Mutating a nanobody against a Copia-like protein domain

The target is a retrotransposon Copia-like N-terminal domain-containing protein from Pentapetalae: MTNLAKLEFVALDIIGKNYLSWVLDAEIYLDGMSLVNTIKNDNKTSSQNKAKTIISLRRHLHKKLKIEYLTIKDPLFLWQNFKERYDHQRTVILSKACYD

The starting binder is a 125-residue nanobody (VHH): QVQLVESGGGLVQAGGSLRLSCAASGFTFSLHIMAWFRRAPGKEREFVAAILTRYGSPYYADSVKGRFTISRDHAKNTVSLQMNSLRPEDTAVYYCAAQDRGGGFGPPEEYFQYWGQGTRVTVSA

Predicted structure:
């Protein structure tokens, strides 16, 4: 009876080895569900759509990450927290944060 | 010497507004989150609002959502808390806090390594 309970894409690893692929997969998944705006800056999306997005993102997290972010209900905040935590796009971004 | 310094507290009538500021200085490393907490007389310190330093995404406690706005001034390396529609229940010492590592947002105090001395806000009926 249960569908496979298979994830739509691989869960985000606790140390973020798959962060870049996870982001791409999550964006495609959310876009296909018409939820991608919930992770965009200055969005005015409904509480219902934000809740759907949080549920979807949490399904695709390592279990320790689910616990670590248990109280976060805003998908944009979660999304950008992961980017700051796992996106090693460079010292440039970190340097800007230090100067900001 | 790393330092967080709050300012902008004071006395205001219910329904009024105040703007708090927190200046960060002496940090030679990235801060991940900056946040505001408050302690009302006789109560435990509680979370108010947070902002991601790189992306500016805000997060609010339910009790202040819609009334308070956290923002960052990149030019002055400060974080501000605009408090509108103030209520007597908002009376507290407000503390600025910061986190220097990526990670969770569990019990707020345990994830924040840096704290200011606080600024008092009194909202009279």

The site includes the target's helical residues E68 and Y69, a loop from T71 to D74, and a helix presenting F77, Q80, N81, K83 and E84. Of the nanobody's three binding loops, CDR1 touches that helix, CDR2 spans both helix and loop, and CDR3 reaches E68, Y69 and I72. Numbering is sequential along each chain and follows no antibody scheme.

Nothing here is measured: every structure and outcome is a computed prediction. Each candidate adds one mutation to the best design so far, called the incumbent.

1. Binder P107, in CDR3, has no steady contact with the target. Does P107V outperform the starting design at binding? Result: Yes, it is predicted to, and it becomes the incumbent. The pose shifts, valine rests against target F77, and the backbone of binder F105 gains a hydrogen bond to target E68. The added hydrophobic contact probably helps, as may freeing the backbone from proline's ring.

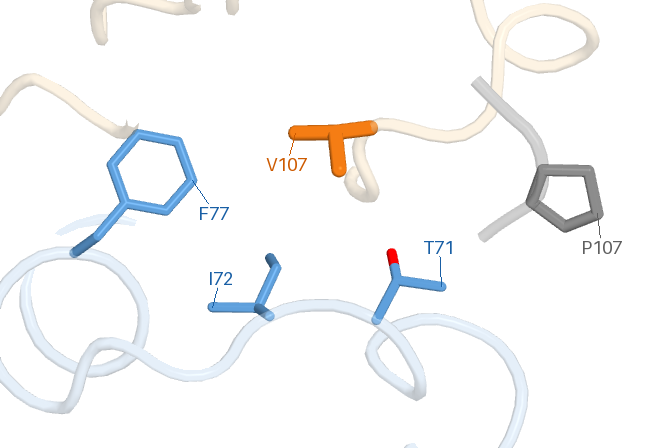
P107V near target T71, I72 and F77, with the earlier binder laid onto the new pose, the old side chain gray, the new one orange and target residues blue. Dashes in these pictures mark polar contacts in a single prediction; the text goes by what most predictions agree on, which may be fewer bonds.

2. Binder L52, in CDR2, sits against target F77, Q80, N81 and E84. Is binding stronger or weaker with L52N? Result: Far weaker, by prediction. Asparagine hydrogen-bonds to target E84 but gives up leucine's packing, and CDR3 loses contacts with target E68 and N81. A polar amide seems a poor substitute for a hydrocarbon beside an aromatic ring.

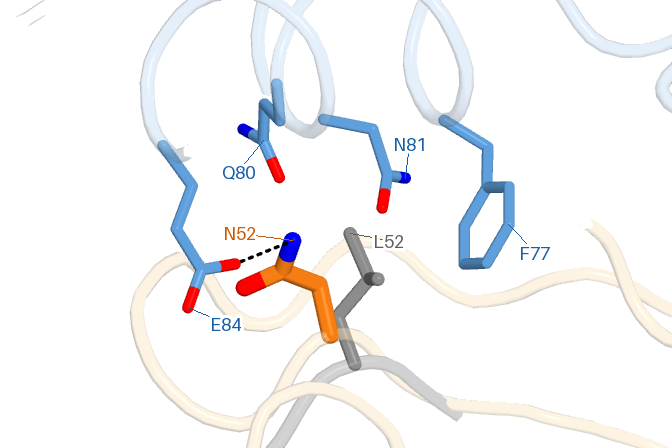
L52N with target F77, Q80, N81 and E84.

3. Binder Y55, in CDR2, lies along target Q80, K83 and E84, its backbone bonding to E84. Would Y55F compromise the binder's hold? Result: Unlikely; the predicted hold is about the same, and the incumbent stays. Phenylalanine keeps those contacts and also touches target R90, suggesting that the hydroxyl contributes little.

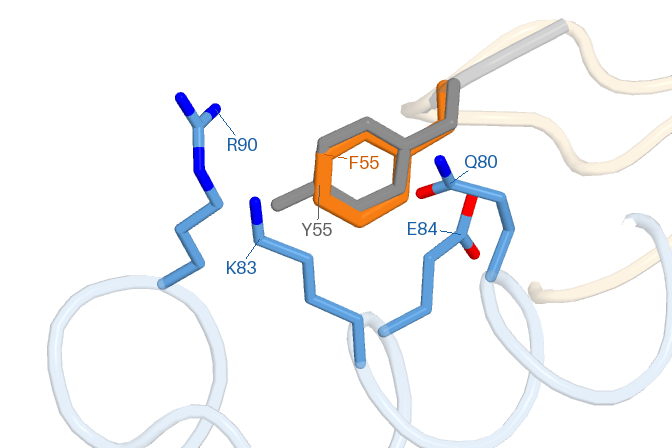
Y55F with target Q80, K83, E84 and R90.

4. Binder Q113, in CDR3, makes no lasting target contact. What is the call on Q113D: keep, cut or indifferent? Result: Cut; predicted binding worsens. Aspartate makes no steady contact either. Elsewhere, binder R101 picks up target H88, while binder H32 loses a hydrogen bond to target E84. These indirect changes do not clearly explain the decline.

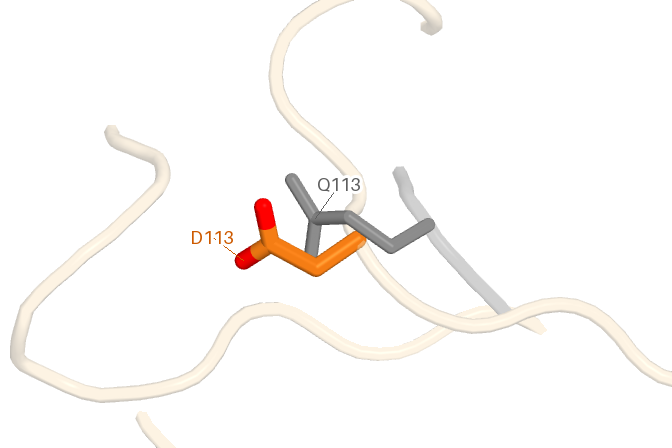
Q113D, with no target residue close enough to draw.

5. Binder L52 nestles against target F77, Q80, N81 and E84. If we introduce L52F, should the binder improve? Result: No, expect a steep decline. The candidate cannot be placed on the target with confidence. Since asparagine also fares badly, the position probably needs leucine's size and shape as well as its hydrophobicity.

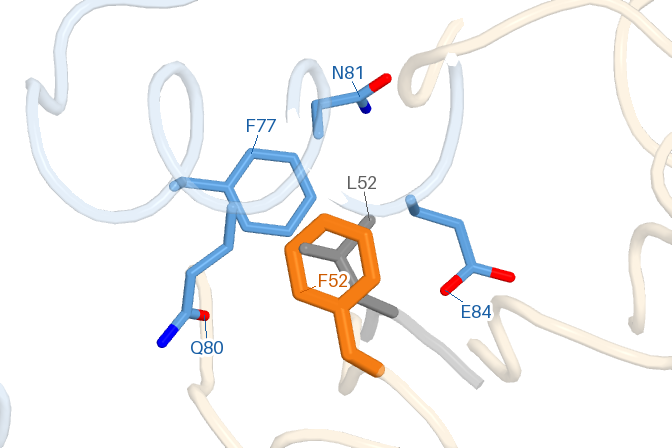
L52F with target F77, Q80, N81 and E84.

6. Binder G104, in CDR3, only grazes target E68. Does G104E outperform the incumbent? Result: No, it is predicted to bind far worse. No reliable pose emerges, so there are no new contacts to inspect. Repulsion from target E68 is one possible cause, and the loss of glycine's small size and flexibility is another.

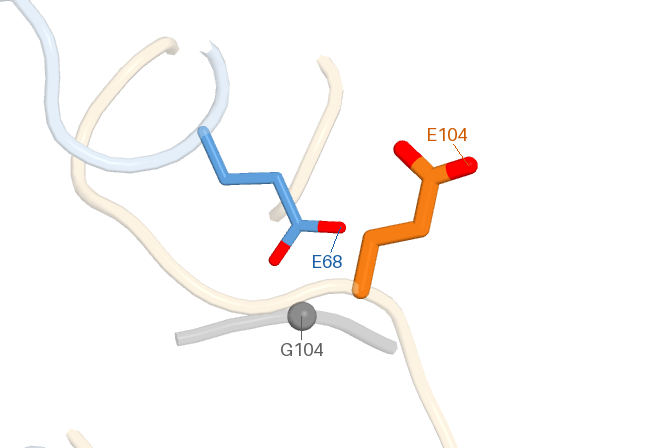
G104E with target E68.

7. Binder R101, in CDR3, hydrogen-bonds to the backbone of target E84 and R85. Which word fits binding with R101W, stronger or weaker? Result: Weaker, by a large predicted margin. Tryptophan leans on the same residues without bonding to them, and binder F105 and Y111 lose contacts with target E68. Packing apparently cannot replace the hydrogen bonds from arginine's long, flexible side chain.

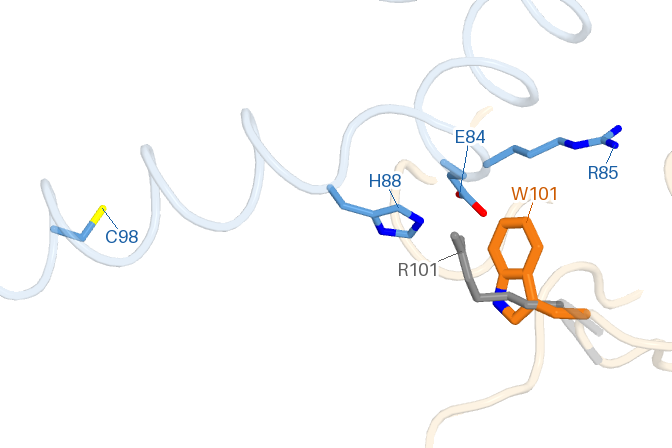
R101W with target E84, R85, H88 and C98.

8. The ring of binder Y55 covers target Q80, K83 and E84. Is Y55Q likely to loosen the hold? Result: Yes, the predicted loss is large. The nanobody adopts a different pose, with glutamine just brushing target D31 and G32. Given that phenylalanine is tolerated, an aromatic ring here probably helps seat CDR2 on the helix.

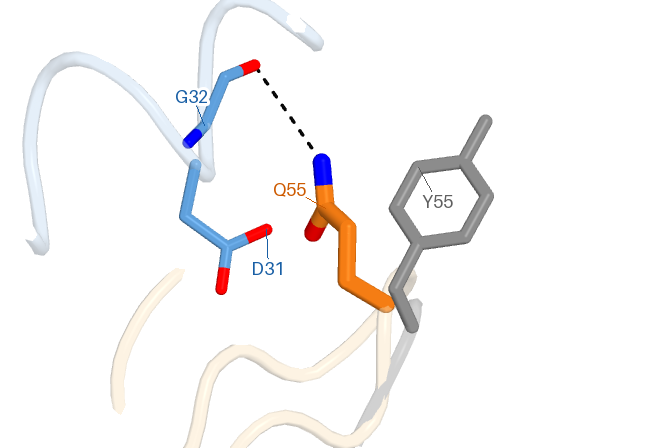
Y55Q with target D31 and G32, the earlier binder laid onto the new pose.

9. Binder E110, in CDR3, has no steady partner on the target. Keep, cut or indifferent on E110K? Result: Keep; predicted binding improves, and P107V + E110K is now the incumbent. Lysine has no steady partner either, but the interface adjusts. Binder R54 trades packing for a salt bridge with target E84, binder F105 meets E84 too, and the backbone of binder G106 bonds to target E68. Binder H32 loses its hydrogen bonds to target N81 and E84. The charge reversal may suit the site's glutamates or alter the loop, though no direct contact explains the gain.

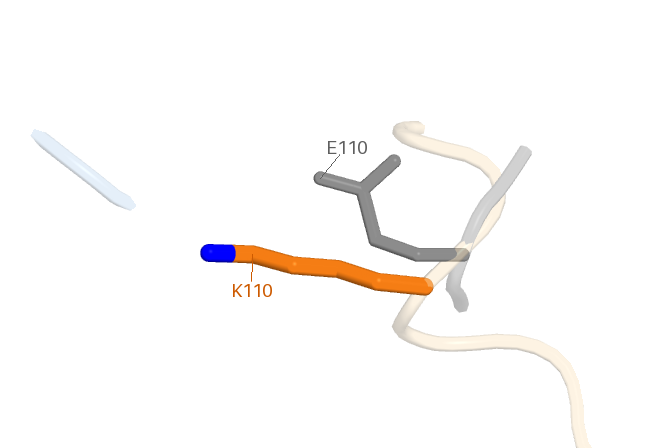
E110K, with no target residue near enough to show.

10. In this incumbent, binder R101 bonds to the backbone of target E84. Should we expect R101I to improve the binder? Result: No, expect a large decline. Isoleucine touches target T91 instead, and binder F105 loses its contacts with target N81 and E84. The likely problem is that a hydrocarbon side chain cannot donate arginine's hydrogen bond.

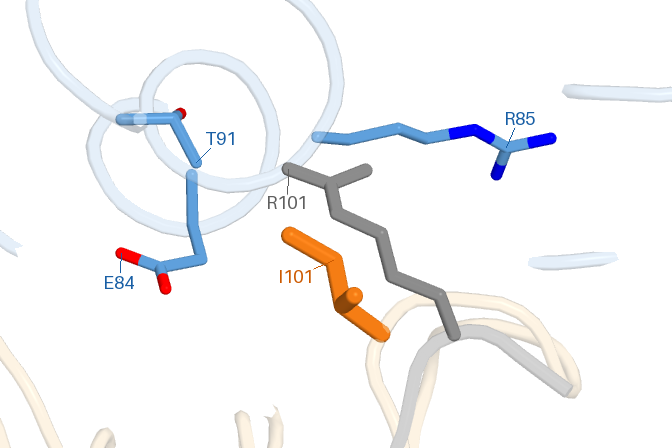
R101I with target E84, R85 and T91.

11. Binder R101 again starts from its bond to the backbone of target E84. Does R101Y outperform the incumbent? Result: No, its computed binding is far worse. Tyrosine both touches and hydrogen-bonds to target E84, but the bond to the backbone is gone, and binder F105 no longer rests on E84. All three replacements suggest that arginine's reach to the backbone, perhaps with its charge, is what matters.

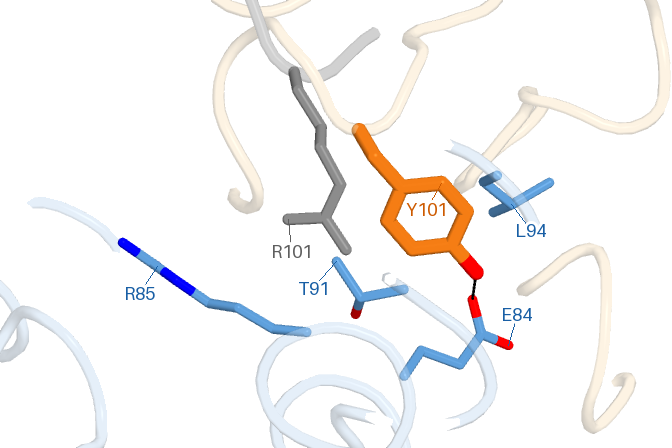
R101Y with target E84, R85, T91 and L94.

12. Binder Y111, in CDR3, leans against target E68. Does Y111F make binding stronger or weaker? Result: Weaker, as modelled. Phenylalanine touches the same residue, so the contacts do not explain the drop. The missing hydroxyl may matter for exposure to water or for the loop's shape.

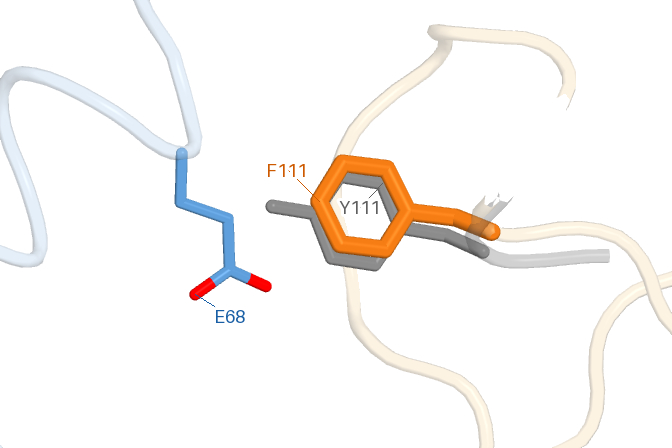
Y111F with target E68.

13. Binder P108, in CDR3, makes only glancing contact with target E68 and T71. Would P108D compromise the hold? Result: Yes, a weaker hold is predicted. Aspartate gains a hydrogen bond to target T71, but target E84 loses its salt bridge with binder R54 and its packing with binder F105. Proline may brace the loop, and an added negative charge near target E68 may be unwelcome.

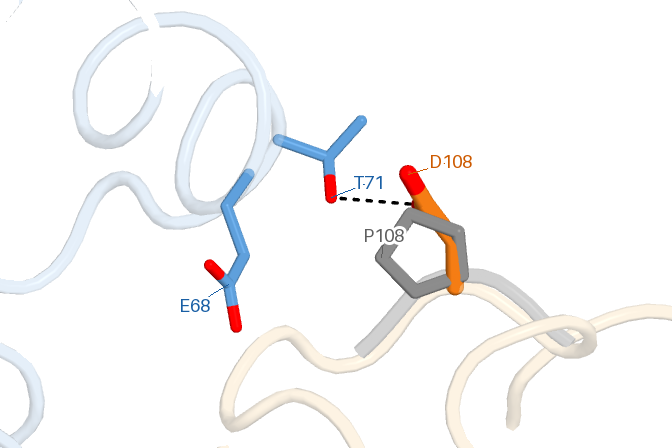
P108D with target E68 and T71.

14. Binder G104 sits just within reach of target E68. What is the call on G104R: keep, cut or indifferent? Result: Cut; predicted binding falls sharply. Arginine lies against target E68 without forming a salt bridge. Binder R54 loses its own salt bridge, and binder F105 loses contacts with target N81 and E84. With both charges faring badly here, the loop probably depends on glycine's compactness or backbone freedom.

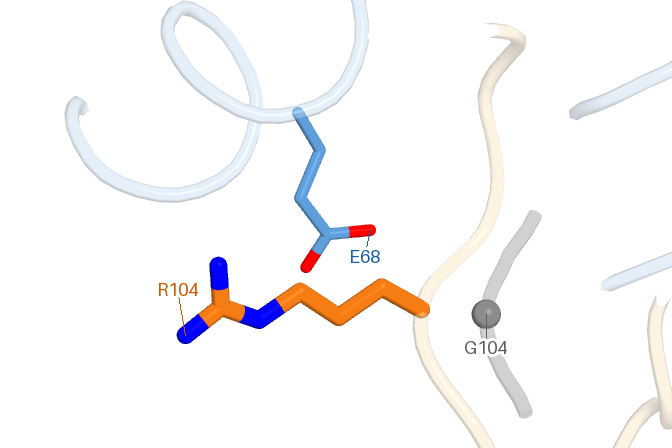
G104R with target E68.

15. Binder Y111 rests on target E68. If we introduce Y111D, should the binder improve? Result: No, expect no meaningful change, so the incumbent stays. Aspartate scarcely reaches target E68. Binder H32 and I33 gain contacts with target N81 and F77 respectively, while binder R54 and D62 lose their salt bridges. These changes may cancel out. Set beside Y111F, the result hints that polarity matters more here than the ring.

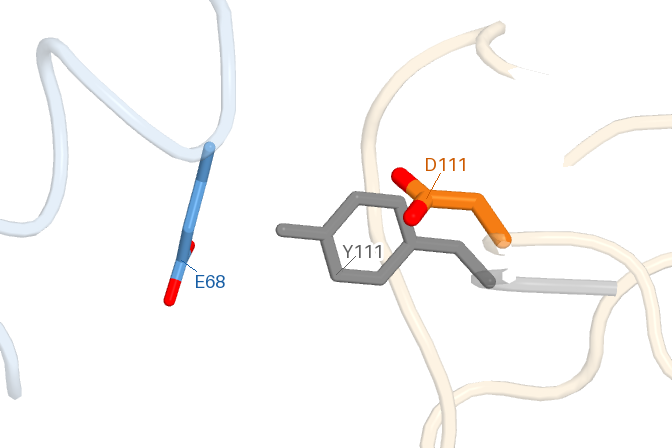
Y111D with target E68.

16. Binder Y59, in CDR2, bonds to the backbone of target T71 and K73 and lies against I72, K73, D74 and F77. Does Y59P outperform the incumbent? Result: No, it is predicted to underperform badly. No dependable pose is found. Proline has neither the hydroxyl nor the broad aromatic face that tyrosine offers the target loop, and it may distort the binder's backbone as well.

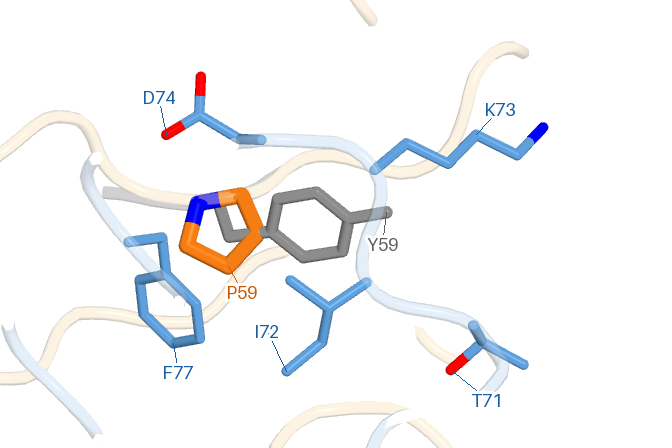
Y59P laid onto the earlier design's pose, with target T71, I72, K73, D74 and F77.

17. Binder I33, in CDR1, lightly brushes target N81. Stronger or weaker with I33Y? Result: Much weaker, by prediction. Tyrosine reaches target F77, but the pose shifts, and binder Y55, S57 and Y59 lose their packing with target Q80, F77 and K73 respectively. The larger ring seems to gain its contact by unseating CDR2.

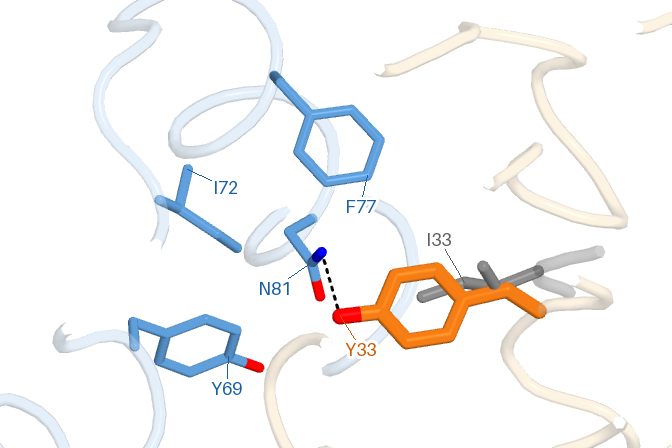
I33Y with target Y69, I72, F77 and N81.

The best design overall is P107V + E110K: QVQLVESGGGLVQAGGSLRLSCAASGFTFSLHIMAWFRRAPGKEREFVAAILTRYGSPYYADSVKGRFTISRDHAKNTVSLQMNSLRPEDTAVYYCAAQDRGGGFGVPEKYFQYWGQGTRVTVSA

It is predicted to bind far better than the starting nanobody, with moderate confidence in the modelled interface.

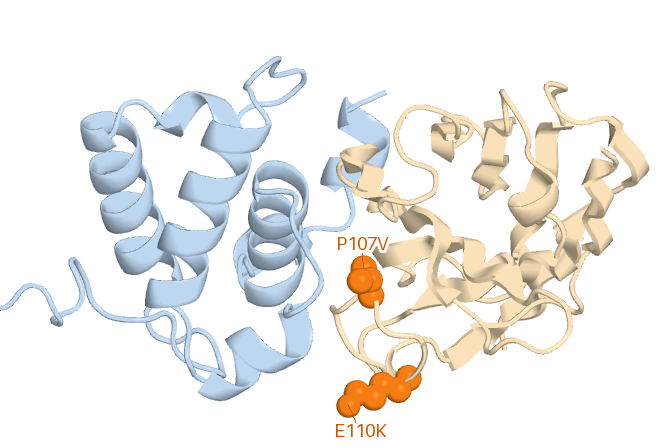
The final complex, with the target pale blue, the binder pale orange and the side chains of P107V + E110K as orange spheres.

The predictions favor a binder that fits closely around target F77 and the neighboring helix and loop. In CDR2, that means leucine at 52, an aromatic ring at 55 and tyrosine at 59, although only proline is tested against that tyrosine. In CDR3, valine at 107 adds hydrophobic contact with target I72 and F77.

Around this core, they favor polar links to target E84 and E68. Arginine at binder 101 reaches the backbone of target E84, and none of its replacements comes close. Binder R54 forms a salt bridge with target E84, and the backbones of binder F105 and G106 bond to target E68, though these positions are not tested directly. The supporting CDR3 loop does best with glycine at 104, proline at 108, lysine over glutamate at 110, and tyrosine or aspartate over phenylalanine at 111.

The predictions argue against bulky rings at binder 33 and 52, polar amides at 52 and 55, either charge at 104, and aspartate at 108 or 113. On this target, a new contact at the mutated residue often comes with losses elsewhere, so each mutation is best judged across the whole interface.